The target is an archaeal PRC-barrel domain-containing protein.

Target sequence: MVTVSKINGMKVITSDAYTLGEIDGVRMDPNAWKITHLQIDLMEDAIRDLAYKKPLLGSVRICVPVDIVNMFGDVITLKTSLQQLRDSPVCSNKKSDK

Starting nanobody, numbered sequentially along the chain: QVQLVESGGGLVQAGGSLRLSCAASGRTSSILFMGWFRQAPGKERESVAAIDWSDGDTHYADSVKGRFTISRDNSKNTVYLQMNSLKPEDTAVYYCAARALVLSGGGIFLAYWGQGTQVTVSS

Folding the sequences together gives this model.
Amino acid sequence: MVTVSKINGMKVITSDAYTLGEIDGVRMDPNAWKITHLQIDLMEDAIRDLAYKKPLLGSVRICVPVDIVNMFGDVITLKTSLQQLRDSPVCSNKKSDK
Amino acid sequence: QVQLVESGGGLVQAGGSLRLSCAASGRTSSILFMGWFRQAPGKERESVAAIDWSDGDTHYADSVKGRFTISRDNSKNTVYLQMNSLKPEDTAVYYCAARALVLSGGGIFLAYWGQGTQVTVSS
């Protein structure tokens, strides 16, 4: 039996085969006990191609709803193309986000 | 699959303390979050506390903030709920819960629940 120990660091790939970045966390609604979003630390190319401003202190992290995930495999694939992610919100820095 | 076993419930006077434990076994490496819920008779089950298994970040219901503390022992795959300054309103069955991701077959988010432990706070 293969046990998967961590989701953080898994690469995320769009439906049009664009490498978006890596998982940097998972968000949960603690009242509903429901996983809601994946946090994705964008690669530099994705920051530029989605027209985010690169912050002085590092990277851009976006939050995508789990319902747009196509498959969790060796990589995570999305149902959406790069262009369809253009308006994805930057994640809050709150650790216990709701 | 993950199995959760609660312990530490019982009867305590108002103002007293209890420490609940929940031991996780099985595919524990798949766990993303652990937490505690409670259900009083005639009421909906409600969130009490939760902990992110990767970074230890915590969340508490407003009704228990400052009185309850969730913590973990990674070496034992165990989560604890230290309940201080207990009130009769805290009387409920307390359930341990886990959220996990199993990547077999394309990924599934699973929820696991313990059988519950009774906490009764007398006035």

All structures and binding effects here are computed rather than measured, so they may be mistaken.

What happens with S29D, in the binder's CDR1? Predicted affinity is higher. Serine rested against the target's S5, whereas aspartate forms a salt bridge with target K6, and that charge pairing probably explains the gain. Elsewhere, binder R99 picks up target M28, while binder L103 leaves target V4. This mutant becomes the parent sequence.

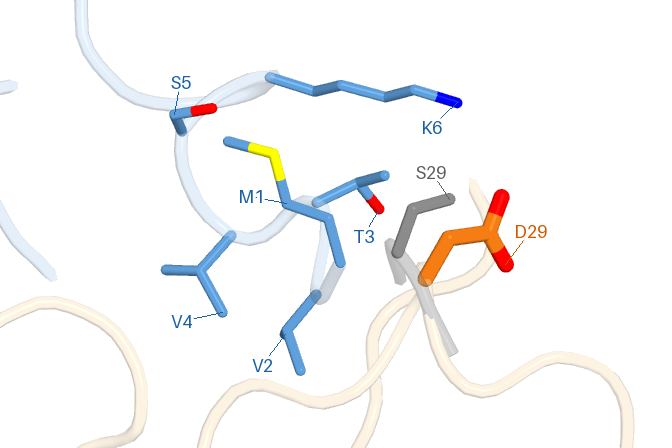
S29D near target S5 and K6, with the old side chain gray, the new one orange and target residues blue. In every panel, a dashed line is a polar contact in that particular model; a bond that most other predictions lack is treated as absent in the text.

How does G105P+I108L+A111S fare in CDR3? Predicted binding is reduced, so the parent stays. Proline brings position 105 just within reach of target M71 and F72, and position 108 makes no lasting contact either way. Serine at 111 hydrogen-bonds to target W33, which alanine only grazed, but binder A98 loses its backbone hydrogen bond to that tryptophan. The exchange may be unfavorable, though no single substitution can be blamed.

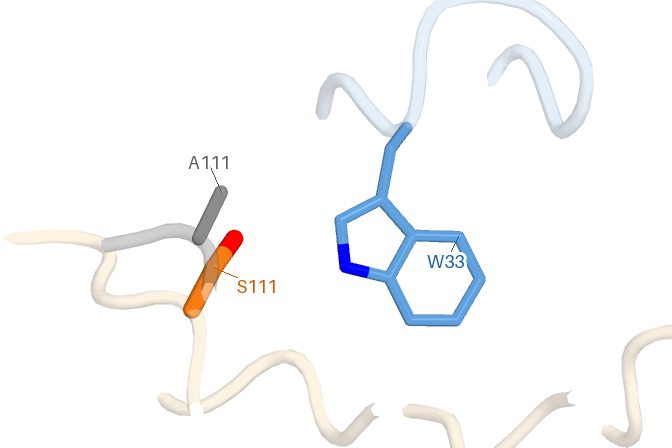
A111S beside target W33.

What about R99I, also in CDR3? It is predicted to boost binding and is carried forward. Arginine lay against the target's M28, W33 and I35 and hydrogen-bonded to the W33 backbone. Isoleucine gives up that bond but keeps the packing and extends it to target K34, while binder F109 gains target I7 and L38. This largely nonpolar patch seems to prefer a compact hydrophobic side chain to a long, charged one.

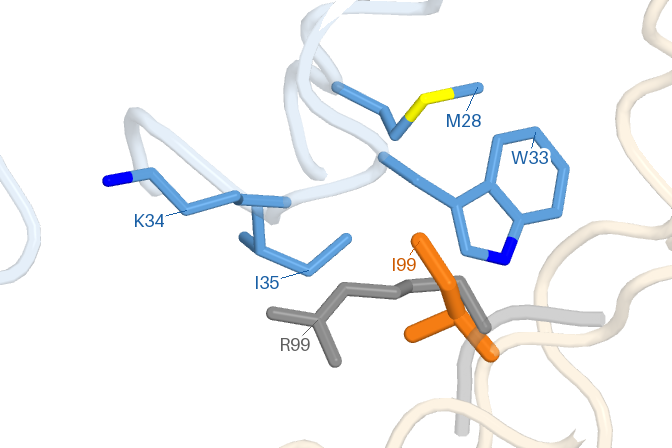
R99I among target M28, W33, K34 and I35.

What does G105P do alone? Predicted binding is essentially unchanged, and the substitution is not kept. Glycine had no steady partner, and proline only brushes target M71. Binder G106 loses its backbone hydrogen bond to target F72, while binder D29 regains its salt bridge with target K6, which had lapsed in the parent. In this setting, the loop appears to tolerate proline's rigidity.

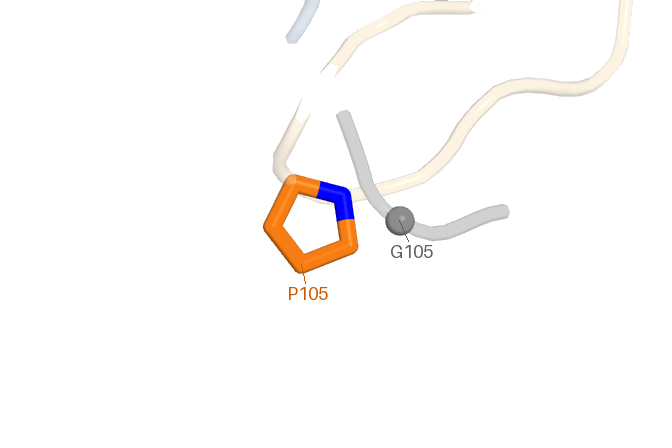
G105P, with no target residue close enough to draw.

And G106K, one step along the loop? Predicted affinity stays about level, and glycine remains. Its backbone hydrogen bond with the backbone of target F72 gives way to lysine's glancing contact with target N70, M71 and F72. Again that bond disappears at no clear cost, suggesting that it is dispensable.

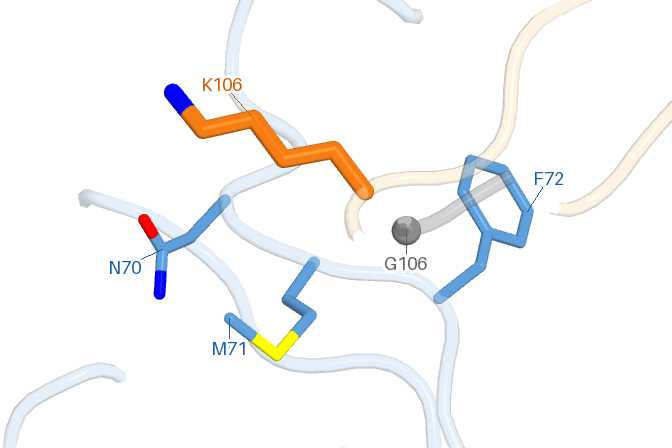
G106K near target N70, M71 and F72.

What follows from A97E, at the base of CDR3? The result is a large predicted loss, and the mutant is discarded. Alanine sits against the target's W33, but with glutamate no reliable bound arrangement emerges. A plausible reading is that a longer, charged side chain cannot be buried beside the tryptophan ring.

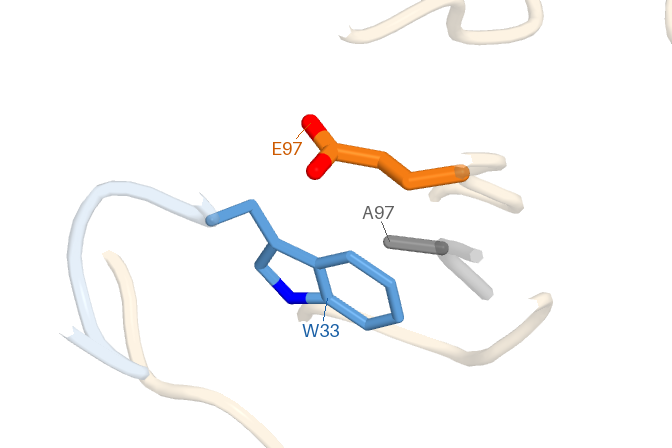
A97E beside target W33.

Does S104Q, in the middle of CDR3, make a difference? The predicted effect is neutral, so the parent stands. Serine only skims the target's M1, and glutamine finds no steady partner. A polar residue here probably faces mostly water.

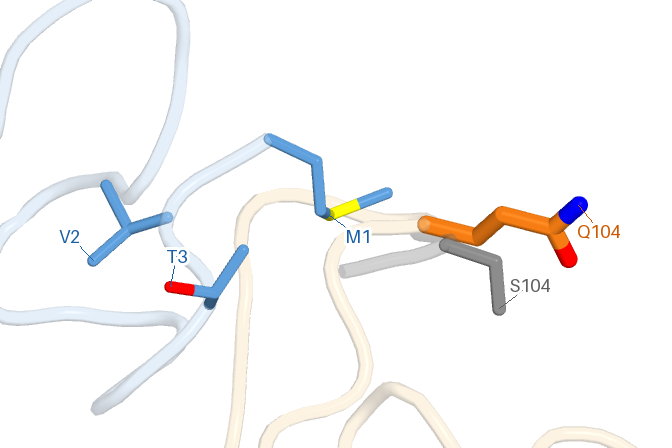
S104Q near target M1, V2 and T3.

What comes of G35A, at the end of CDR1? Predicted affinity is much lower, and glycine stays. Alanine packs against target W33, which glycine hardly touched. However, binder A50 loses its own contact with W33, and binder S47 loses its hydrogen bond to the backbone of target P30. The added methyl group likely takes up space the tryptophan needs, so a new contact can still be a poor trade.

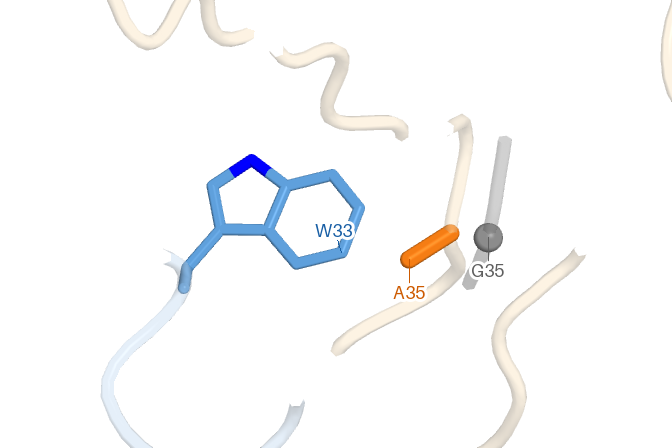
G35A beside target W33.

How does S104N compare with the parent? Predicted binding is about the same, and serine is retained. Like glutamine, asparagine drops the faint contact with target M1 and gains nothing lasting. The choice among these polar side chains seems to matter little here.

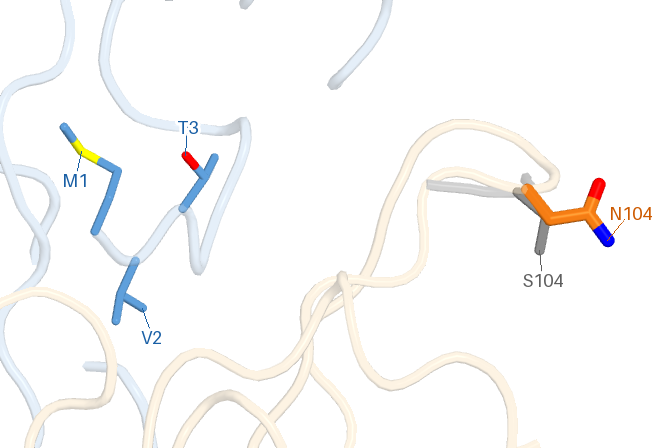
S104N near target M1, V2 and T3.

What is the effect of I99T in CDR3? It is predicted to diminish binding, so isoleucine stays. Where isoleucine packs against target M28, W33, K34 and I35, threonine merely grazes W33 and I35. Both side chains branch close to the backbone, but threonine is smaller and polar, and it probably leaves this hydrophobic patch poorly covered.

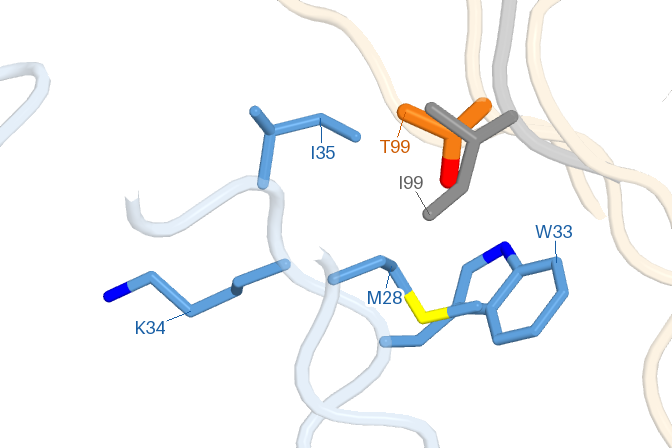
I99T among target M28, W33, K34 and I35.

Where does L103M, in CDR3, lead? There is no clear predicted gain or loss, and the parent is kept. In this parent, leucine lies against target T3 and V4, whereas the more flexible methionine settles on target F72 and G73. One patch of packing appears to be traded for another of similar value.

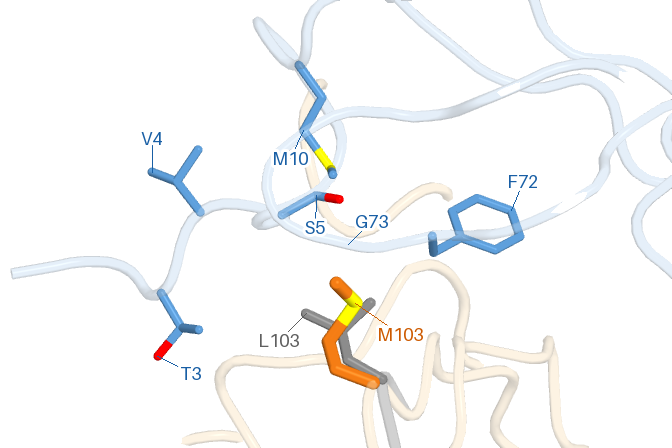
L103M with target T3, V4, F72 and G73.

What if CDR3 carries L103H+G106V+A111I? The predicted effect is negative, and none of these substitutions is kept. Histidine leaves target T3 and V4 for G73, and valine loses glycine's backbone bond to target F72. Isoleucine presses on target W33, which alanine scarcely reached, while binder F109 loses target L38. Crowding near W33 or poorer packing could be responsible, but this mutant cannot separate them.

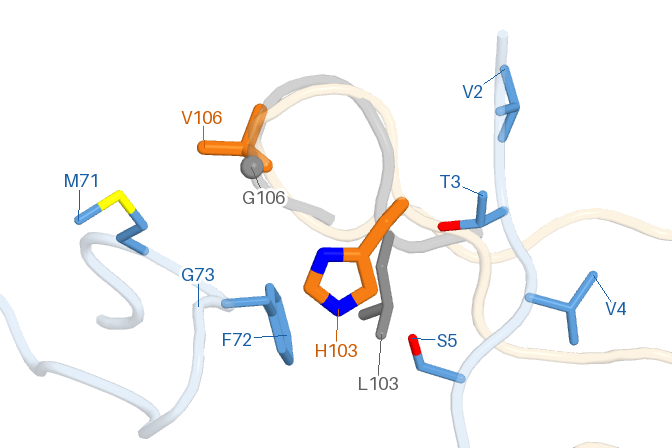
L103H and G106V near target T3, V4, F72 and G73.

How do D29W+A98F+I99F, in CDR1 and CDR3, work together? Predicted binding is sharply reduced, leaving the parent in place. Beforehand, binder D29 only brushes target V4, binder A98 hydrogen-bonds through its backbone to target W33, and binder I99 covers the patch from target M28 to I35. The mutant cannot be placed on the target with confidence. Aromatic bulk at 98 and 99 may overfill the space around W33, although tryptophan at 29 could also contribute.

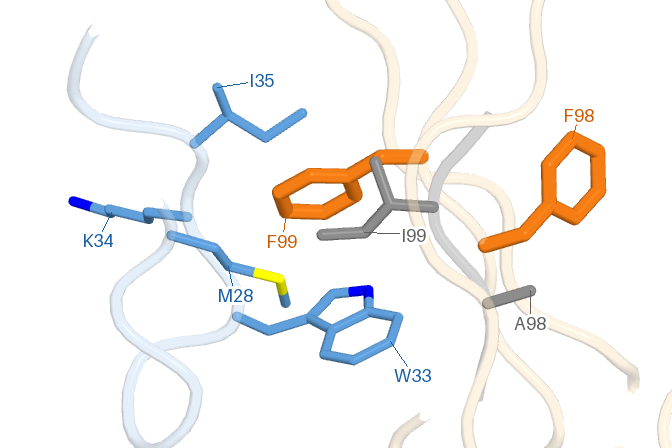
A98F and I99F near target M28, W33, K34 and I35.

What do S30G+L101F+L103R, again in CDR1 and CDR3, bring? Predicted binding is improved, making this the new parent sequence. Position 30 has no steady contact before or after. Leucine at 101 packed only on target I7, while phenylalanine spreads across K6, I7, M10 and F72. Arginine at 103 trades leucine's packing on target T3 and V4 for a hydrogen bond to the G73 backbone, and the backbone bond with target F72 passes from binder G106 to G107. The ring's broader hydrophobic coverage is a plausible cause, but the credit belongs to the set.

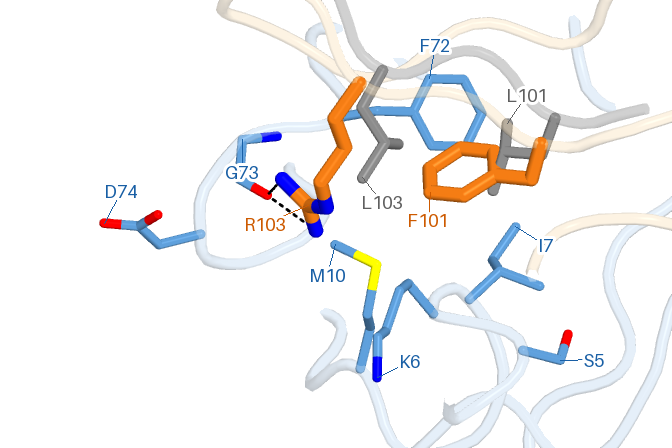
L101F and L103R near target K6, I7, M10, F72 and G73.

What about L32S+G35M+S54W, in CDR1 and CDR2? The predicted effect is strongly negative, and the parent is unchanged. In the parent, binder L32 lightly touches target I7, V26 and I35, binder G35 just meets target W33, and binder S54 has no steady partner. The mutant yields no dependable model of the complex. Since even alanine at 35 brought a large predicted loss, methionine there is a likely suspect, though it is not tested alone.

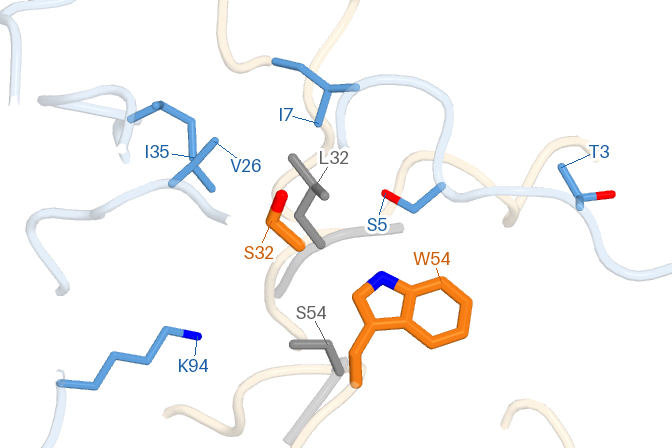
L32S and S54W laid onto the parent's pose, near target I7, V26, I35 and K94.

What does I99L change in CDR3? Predicted affinity holds roughly steady, and isoleucine is retained. Leucine packs against the same target residues, M28, W33, K34 and I35. Taken with arginine and threonine, this suggests that hydrophobic character and size matter more here than where the side chain branches.

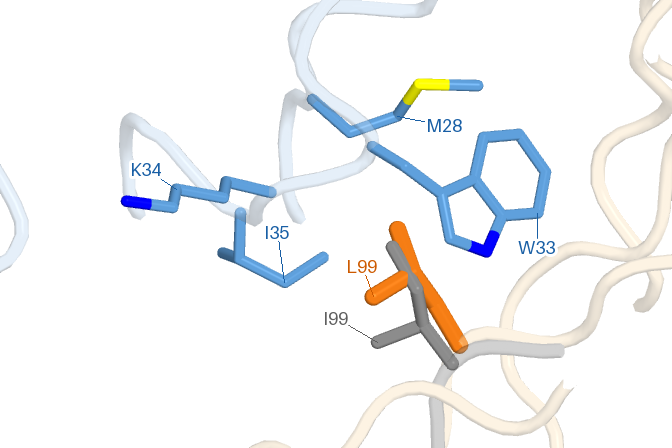
I99L among target M28, W33, K34 and I35.

The best design overall carries S29D+S30G+R99I+L101F+L103R. Its predicted affinity is far higher than that of the starting nanobody, and its interface is modelled with moderate confidence.

Final sequence: QVQLVESGGGLVQAGGSLRLSCAASGRTDGILFMGWFRQAPGKERESVAAIDWSDGDTHYADSVKGRFTISRDNSKNTVYLQMNSLKPEDTAVYYCAAIAFVRSGGGIFLAYWGQGTQVTVSS

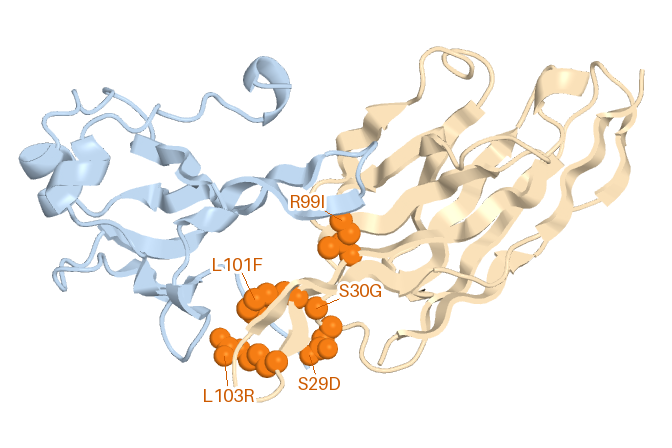
The final complex, with the target pale blue, the binder pale orange and the side chains that differ from the start as orange spheres.

So what does this target want from a binder? The predictions favor a snug pocket for its W33, lined by binder F33, F37, A50, A97 and W113, with a backbone hydrogen bond from A98. They favor glycine at binder position 35, alanine at 97, and isoleucine or leucine at 99 to cover the neighboring hydrophobic patch.

Around the target's I7 and F72, the best model places aromatic rings at binder positions 101 and 109, with R103 and G107 bonding to the target backbone. Binder S47 bonds to the backbone of target P30, and binder D52 and D55 pair with target K94, though none of these was varied. Aspartate at binder position 29 brings a predicted gain, but its salt bridge is absent from the final model.

The substitutions tried singly at binder positions 104 to 106 make little predicted difference. What the predictions most disfavor is a smaller, polar residue at 99 and, above all, extra bulk or buried charge crowding the target's W33.